# Editing a minibinder against a Sel1 repeat protein

The target is a Sel1 repeat family protein from Immundisolibacter cernigliae.

Target sequence: MEHLGQGVPQDYVQAVKWYRLAAEQGRAAAQRTLGFMYDKGQGVPQDYVQAVKWYRLAAEQGDAAAQNNLGTMYDYGRGVPQDYVQAHKWYSLAASQALTKSESHEQVVKNRDQAAARMTPAQIAEAKRLAREWTPKSEGLGQ

Starting binder: MSFGFRDFSAEELTLMGRIEAILAAPDPERRRELLEDLFEAEGVPEEEREEVLRRMRRDREWLRRWLRAQLERVRRR

Predicted starting complex, target first:
Amino acid sequence: MEHLGQGVPQDYVQAVKWYRLAAEQGRAAAQRTLGFMYDKGQGVPQDYVQAVKWYRLAAEQGDAAAQNNLGTMYDYGRGVPQDYVQAHKWYSLAASQALTKSESHEQVVKNRDQAAARMTPAQIAEAKRLAREWTPKSEGLGQ
Amino acid sequence: MSFGFRDFSAEELTLMGRIEAILAAPDPERRRELLEDLFEAEGVPEEEREEVLRRMRRDREWLRRWLRAQLERVRRR
């Protein structure tokens, strides 16, 4: 680009506009992406509470990347109080959705096991129970 | 480690967002409005616009494929 700012959009703000429209219609991938934009402050000011909100909506629909990302929010106490039981639950769900032997699956399993290293056996059992009892929502609008 | 859109430019993310909004549209009139916005933003030729609007009513998978092709054109620019 020889002429700065002319003819080339360089602004994540426009991307946020379109992802918000889709996220408000319940599209899990859009909800995950909007959550990530809040998480990193891209196109919007960084806001972990908003990131958790959008990640949770996508995670409840079974979006594996959102489940992993929600797990990391609990793992580090970002936008929610730190909670290794919840982190392990969401990482376990993400691992069950990801393709076996993929790079994404390996990273999710690593995240889960790192959380487990900070937990008691009773806490791990509780996280596994919560994951087994979880069922996906049919709509991503928080019904 | 969280997962996101690390390998996409702002231009690519914007087009991907438009595509998600089109696919999420609650009714055909709203979908048409969003498609027409995309046509203007991407400079889609008039003949192609007419074909897309005609096909979108009957063939949802055709529309998805056409939208994916627009993303590939941006990636190759």

All structures here are computed, and every effect on binding is predicted from them rather than measured.

## Ala69Arg

Ala69, in the binder's fourth helix, makes no steady target contact. Would Ala69Arg disrupt binding?

Prediction: No, it enhances binding. Arginine makes no steady contact either, so the contacts leave the gain unexplained. This design becomes the template, the best so far, on which further edits are made.

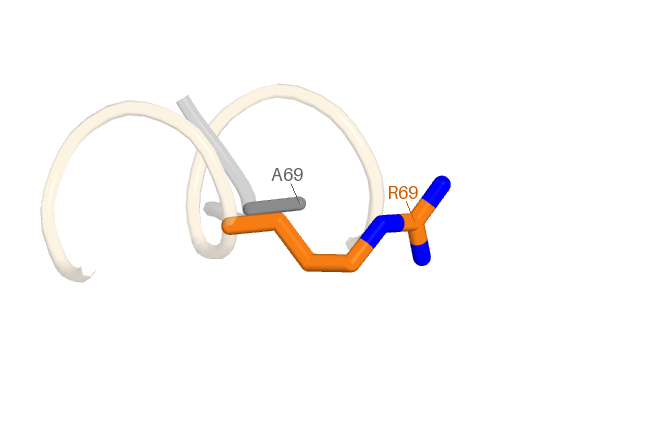
Ala69Arg, with no target residue near enough to draw; close-ups show old side chains gray, new ones orange and target residues blue. Dashes in these pictures mark polar contacts in a single prediction; the description keeps to bonds found in a majority of the models.

## Thr14Val and Arg30Leu

The binder's Thr14 (first helix) grazes target Asp11, Gln14, Ala15 and Trp18; its Arg30 (second helix) grazes target Leu21. Is Thr14Val with Arg30Leu an improvement?

Prediction: No, a large regression. The binder has no reliable placement, and neither edit can be singled out.

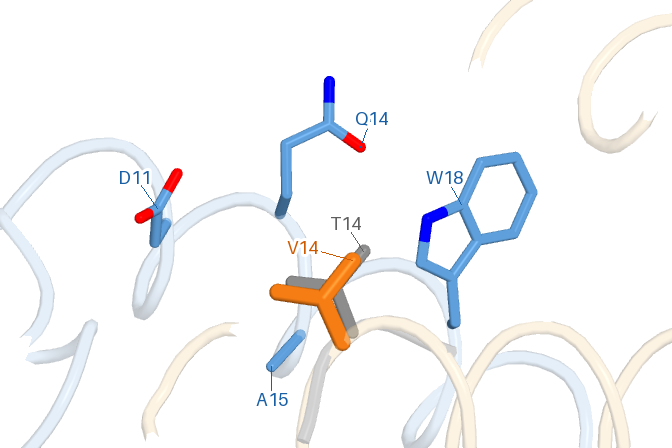
Thr14Val with target Asp11, Gln14, Ala15 and Trp18.

## Met16Leu and Ala21Gly

In the binder's first helix, Met16 brushes target Tyr19, and Ala21 brushes target Trp18, Leu21 and Ala22. Do Met16Leu and Ala21Gly help or hurt?

Prediction: They hurt badly. Docking becomes uncertain. Glycine may loosen the helix, though leucine could also contribute.

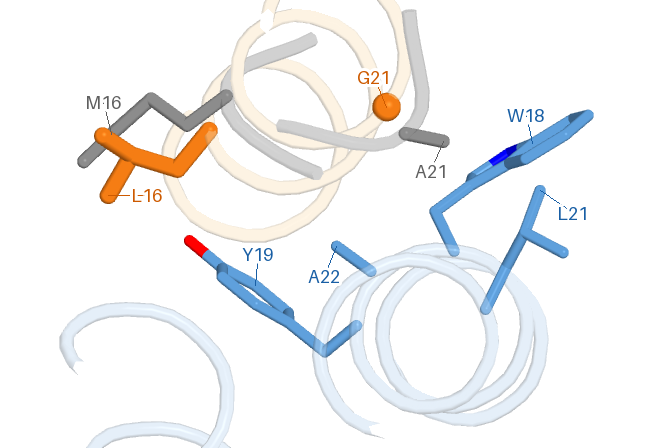
Met16Leu and Ala21Gly with target Trp18, Tyr19, Leu21 and Ala22.

## Phe5Leu

Phe5, in the binder's opening loop, rests against target Thr33, Phe36, Met37 and Gln42. Does Phe5Leu gain or lose affinity?

Prediction: It loses affinity. Leucine keeps only Phe36, and binder Ser2 leaves target Asn69. In this template, the smaller side chain seems to cover the patch less well.

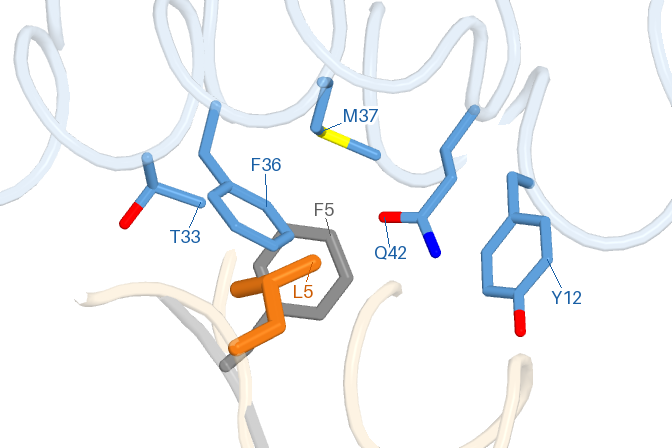
Phe5Leu with target Tyr12, Thr33, Phe36, Met37 and Gln42.

## Thr14Val and Arg30Phe

The template still has Thr14 lightly touching the target around Ala15, and Arg30 beside target Leu21. What happens with Thr14Val and Arg30Phe?

Prediction: Binding gets weaker. Val14 packs against target Gln14 and Ala15, while Phe30 finds no steady partner. Binder Glu20 gains target Ala30, but the opening loop loses contacts with target Asn69, Gln107 and Asn111. Valine evidently permits docking, although both designs carrying it fall behind.

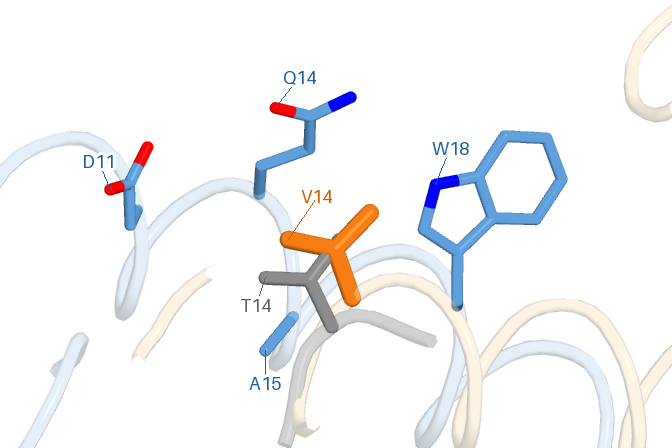
Thr14Val with target Asp11, Gln14, Ala15 and Trp18.

## Phe3Asp

Binder Phe3, in the opening loop, nestles among target Ala65, Asn68, Ser104, Gln107 and Val108, with a backbone hydrogen bond to Asn69. Would Phe3Asp compromise the hold?

Prediction: Yes, severely. No dependable complex emerges. A short, charged side chain probably cannot replace the ring's packing and is costly to bury.

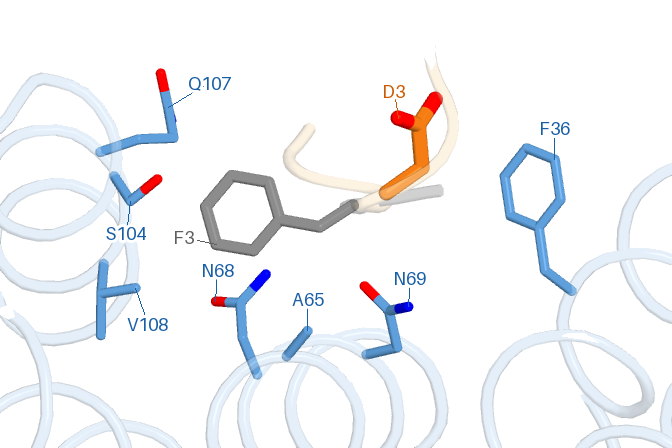
Phe3Asp with target Phe36, Ala65, Asn68, Asn69, Ser104, Gln107 and Val108.

## Thr14Glu and Ala24Pro

Binder Thr14 skims target Asp11, Gln14, Ala15 and Trp18; Ala24, ending the same helix, meets target Ala22, Gln25 and Arg27. Would Thr14Glu with Ala24Pro disrupt binding?

Prediction: Yes, drastically. The binding position is unresolved. Glutamate might repel Asp11, or proline might distort the helix.

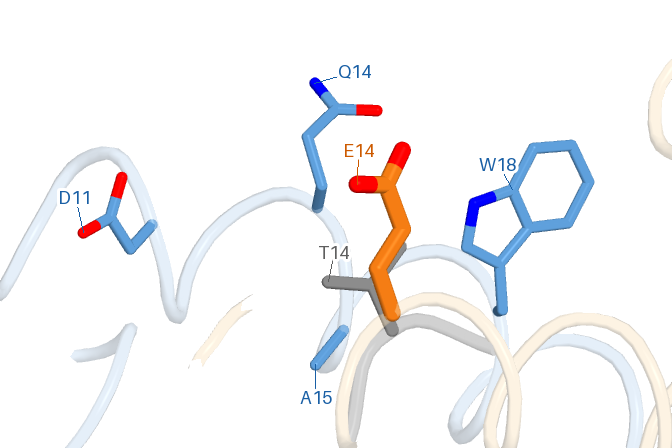
Thr14Glu, laid onto the template's pose, with target Asp11, Gln14, Ala15 and Trp18.

## Ala10Lys

Ala10, early in the binder's first helix, sits against target Asp11 and Tyr12. Is Ala10Lys an improvement?

Prediction: No, a major regression. The binder docks unreliably. Despite the nearby negative charge, lysine may be too long to fit comfortably.

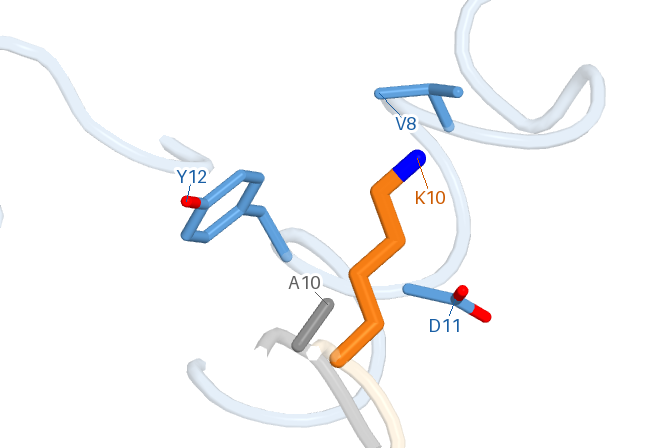
Ala10Lys with target Val8, Asp11 and Tyr12.

## Phe3Tyr and Leu13Asn

Binder Phe3 occupies the site around target Ala65 and Val108, while Leu13, in the first helix, leans on target Tyr12. Do Phe3Tyr and Leu13Asn help or hurt?

Prediction: They hurt greatly. No convincing arrangement remains. Both add polarity at packing positions, so either could be responsible.

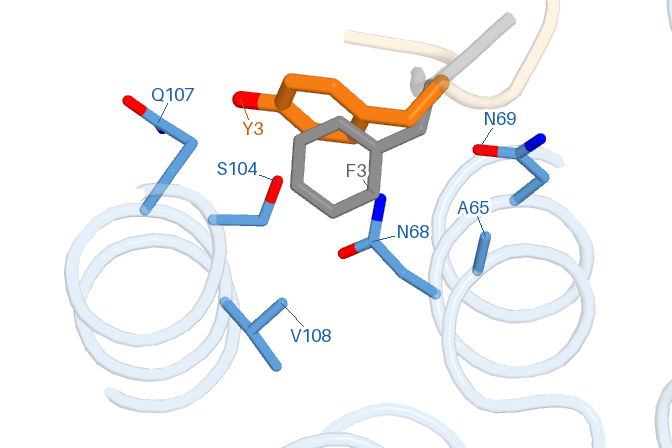
Phe3Tyr with target Ala65, Asn68, Asn69, Ser104, Gln107 and Val108.

## Leu13Ser

Binder Leu13 lies against the ring of target Tyr12. Does Leu13Ser gain or lose affinity?

Prediction: It loses a great deal. This edit alone leaves the docking uncertain, suggesting that Tyr12 needs a hydrophobic partner.

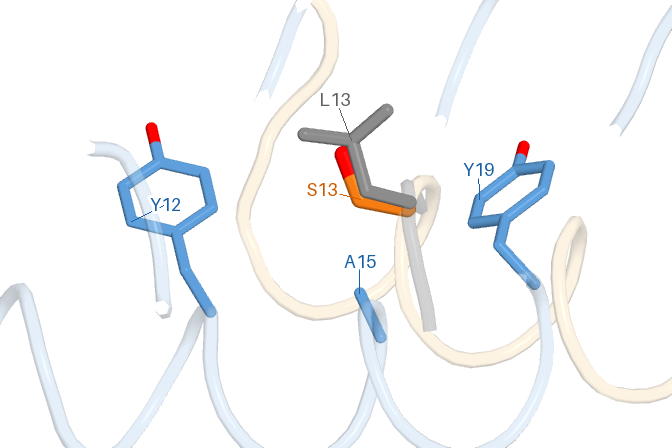
Leu13Ser, laid onto the template's pose, with target Tyr12, Ala15 and Tyr19.

## Gly17Ala and Leu34Tyr

Gly17, in the binder's first helix, scarcely reaches target Trp18 and Tyr19; Leu34, in its second, contacts Trp18. What happens with Gly17Ala and Leu34Tyr?

Prediction: Binding improves greatly. Ala17 packs against target Ala15, Trp18 and Tyr19. Tyr34 keeps the Trp18 contact, and binder Ala21 and Asp37 now join it. Alanine may fill a gap and steady the helix while tyrosine helps enclose the tryptophan, but their shares cannot be separated. This becomes the template.

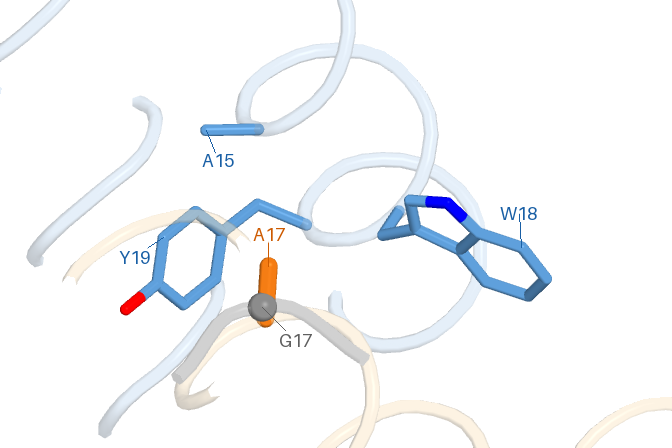
Gly17Ala with target Ala15, Trp18 and Tyr19.

## Phe3Asp on the Ala17, Tyr34 template

Binder Phe3 still touches target Ala65, Asn68, Asn69, Ser104, Gln107 and Val108. Would Phe3Asp compromise the hold here?

Prediction: Yes, heavily. Asp3 makes no steady contact, and binder Met1 loses its backbone hydrogen bond to target Asn68. The ring appears to anchor the loop.

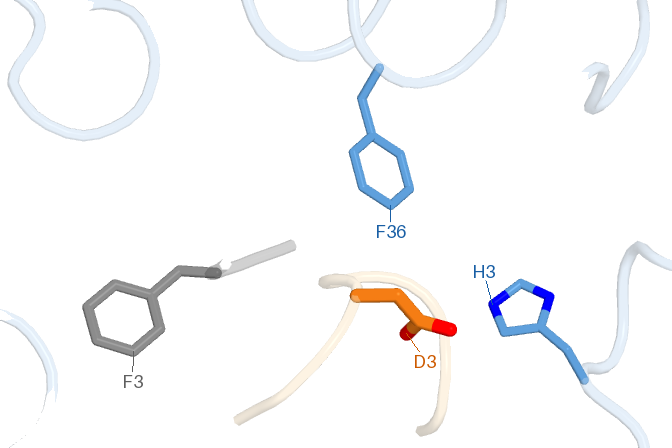
Phe3Asp, with the old binder laid onto the new pose, and target His3 and Phe36.

## Met16Ser and Ala17Pro

Binder Met16 grazes target Tyr19, while Ala17 fits against target Ala15, Trp18 and Tyr19. Would Met16Ser with Ala17Pro disrupt binding?

Prediction: Yes, binding weakens. Both positions keep their partners, but contacts shift nearby: binder Asp7 gains target Gln6 and Phe8 gains Tyr12 and Thr33, while Phe5 loses Met37 and Ala10 loses Tyr12. Proline may strain the helix, though serine could share the blame.

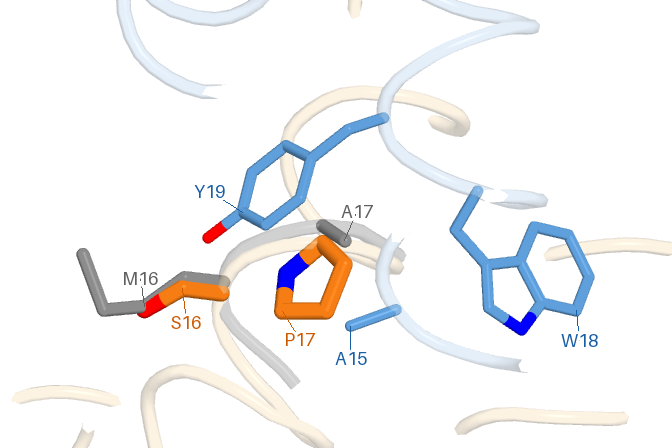
Met16Ser and Ala17Pro with target Ala15, Trp18 and Tyr19.

## Ala10Lys on the Ala17, Tyr34 template

Binder Ala10 now contacts target Gln10, Asp11 and Tyr12. Is Ala10Lys an improvement here?

Prediction: No, a steep regression. The complex is again poorly defined, consistent with crowding.

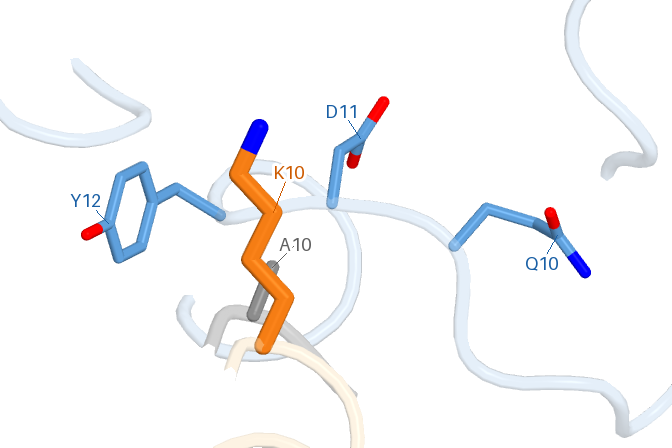
Ala10Lys with target Gln10, Asp11 and Tyr12.

## Arg18Phe and Ala21Val

Arg18 and Ala21, a turn apart in the binder's first helix, both press on target Trp18. Do Arg18Phe and Ala21Val help or hurt?

Prediction: They hurt sharply. No trustworthy placement is found. A rigid ring, a branched side chain or both may crowd the tryptophan.

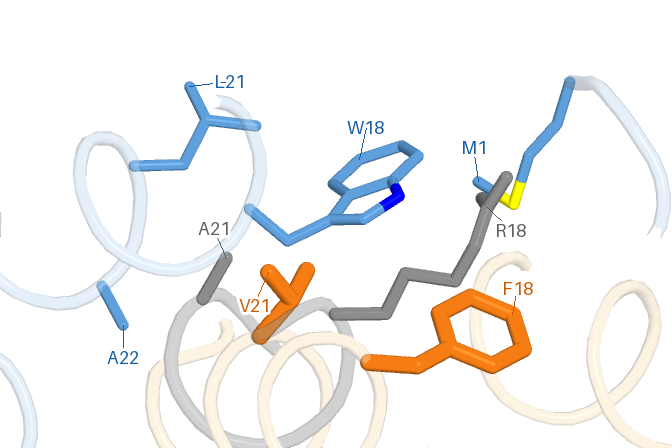
Arg18Phe and Ala21Val with target Met1, Trp18, Leu21 and Ala22.

## Glu20Lys

Glu20, in the binder's first helix, forms a salt bridge with target Arg27. Does Glu20Lys gain or lose affinity?

Prediction: It loses much of its affinity. The binder has no clear docking position, probably because reversing the charge turns attraction into repulsion.

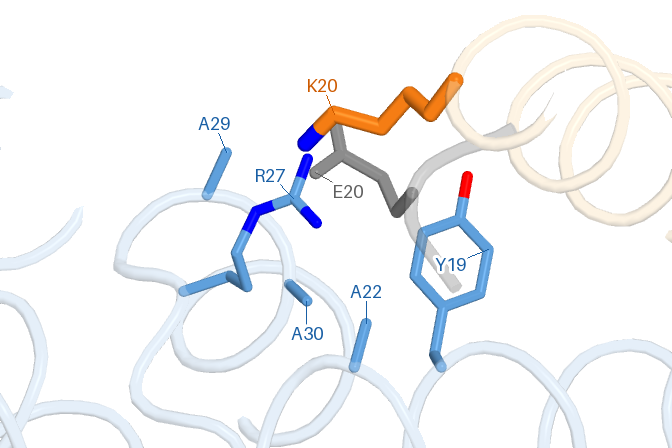
Glu20Lys with target Tyr19, Ala22, Arg27, Ala29 and Ala30.

## Phe5Leu and Arg18Met

Binder Phe5 now spans target Tyr12, Thr33, Phe36, Met37 and Gln42, and binder Arg18 lies against target Trp18. What happens with Phe5Leu and Arg18Met?

Prediction: Binding improves. Leu5 retains Thr33 and Phe36, and Met18 stays on Trp18. Flexible, uncharged methionine may suit that ring and offset leucine's smaller reach. Phe5Leu was tried alone only on an earlier template, however, so the credit is uncertain. Both edits enter the template.

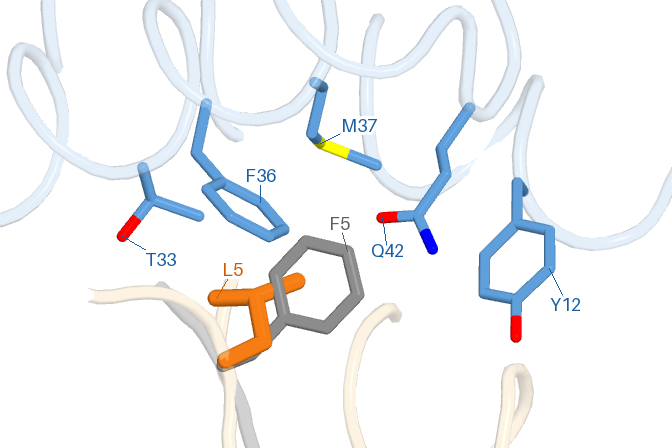
Phe5Leu with target Tyr12, Thr33, Phe36, Met37 and Gln42.

## Leu13Val

Binder Leu13 still rests on target Tyr12. Would Leu13Val compromise the hold?

Prediction: Unlikely; the hold stays about the same. Valine keeps Tyr12, while binder Leu5 gains target Met37 and Phe3 loses Gln107. Unlike serine, valine presumably offers enough hydrophobic surface. The template keeps leucine.

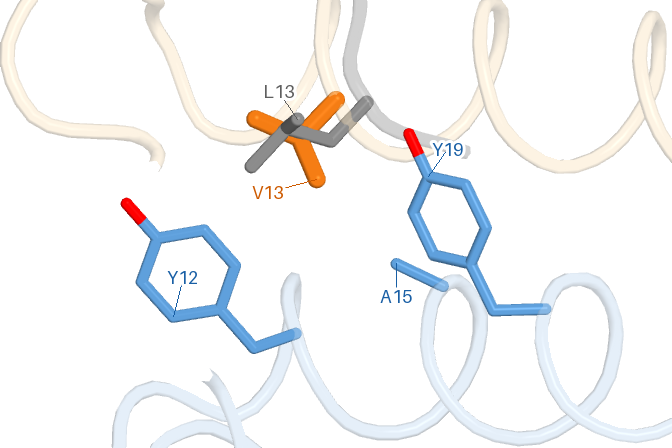
Leu13Val with target Tyr12, Ala15 and Tyr19.

## Ala10Lys and Gln70Val

Binder Ala10 touches target Asp11 and Tyr12; Gln70, in the binder's fourth helix, has no steady target partner. Would Ala10Lys with Gln70Val disrupt binding?

Prediction: Yes, binding weakens. Lys10 keeps Asp11 but loses Tyr12, and Val70 makes no steady contact. Lysine again seems an awkward fit; the contacts do not explain why the loss is milder here.

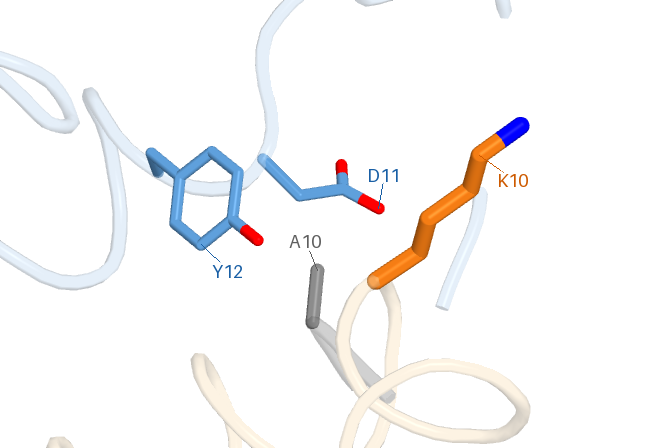
Ala10Lys with target Asp11 and Tyr12.

## What this target wants

The best design carries Phe5Leu, Gly17Ala, Arg18Met, Leu34Tyr and Ala69Arg. It is predicted to bind far better than the start, with a confidently modelled interface.

Final binder: MSFGLRDFSAEELTLMAMIEAILAAPDPERRREYLEDLFEAEGVPEEEREEVLRRMRRDREWLRRWLRRQLERVRRR

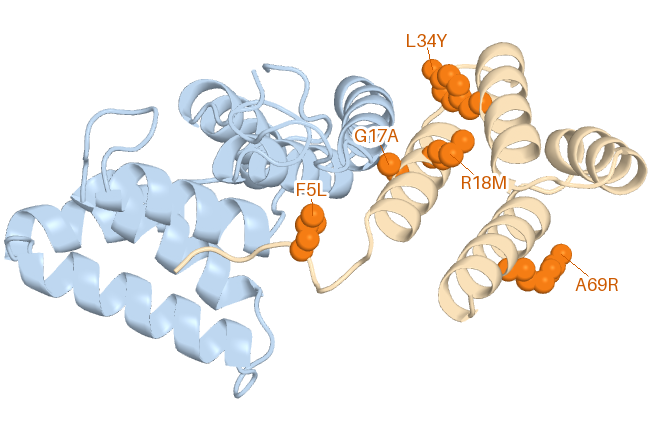
The final complex, with the target pale blue, the binder pale orange and changed side chains as orange spheres.

The predictions favor enclosing target Trp18 with binder Ala17, Met18, Ala21, Tyr34 and Asp37: small side chains at 17 and 21, a flexible one at 18 and an aromatic at 34, though these preferences come from paired edits. Along the first helix, they favor alanine at 10 and leucine or valine at 13 against target Tyr12, Thr14 hydrogen-bonding to the backbone of target Ala15, and Glu20 and Ala24 beside target Arg27.

In the opening loop, they favor Phe3 against target Ala65 and Val108, backbone hydrogen bonds to target Asn68, Asn69 and Asn111, and a hydrophobic residue at 5 against target Phe36.

They disfavor aspartate at binder position 3, lysine at 10 or 20, and small polar residues at 13. Less certainly, they argue against proline or glycine in the first helix, replacing Arg30 with a hydrophobic residue, and pairing Phe18 with Val21.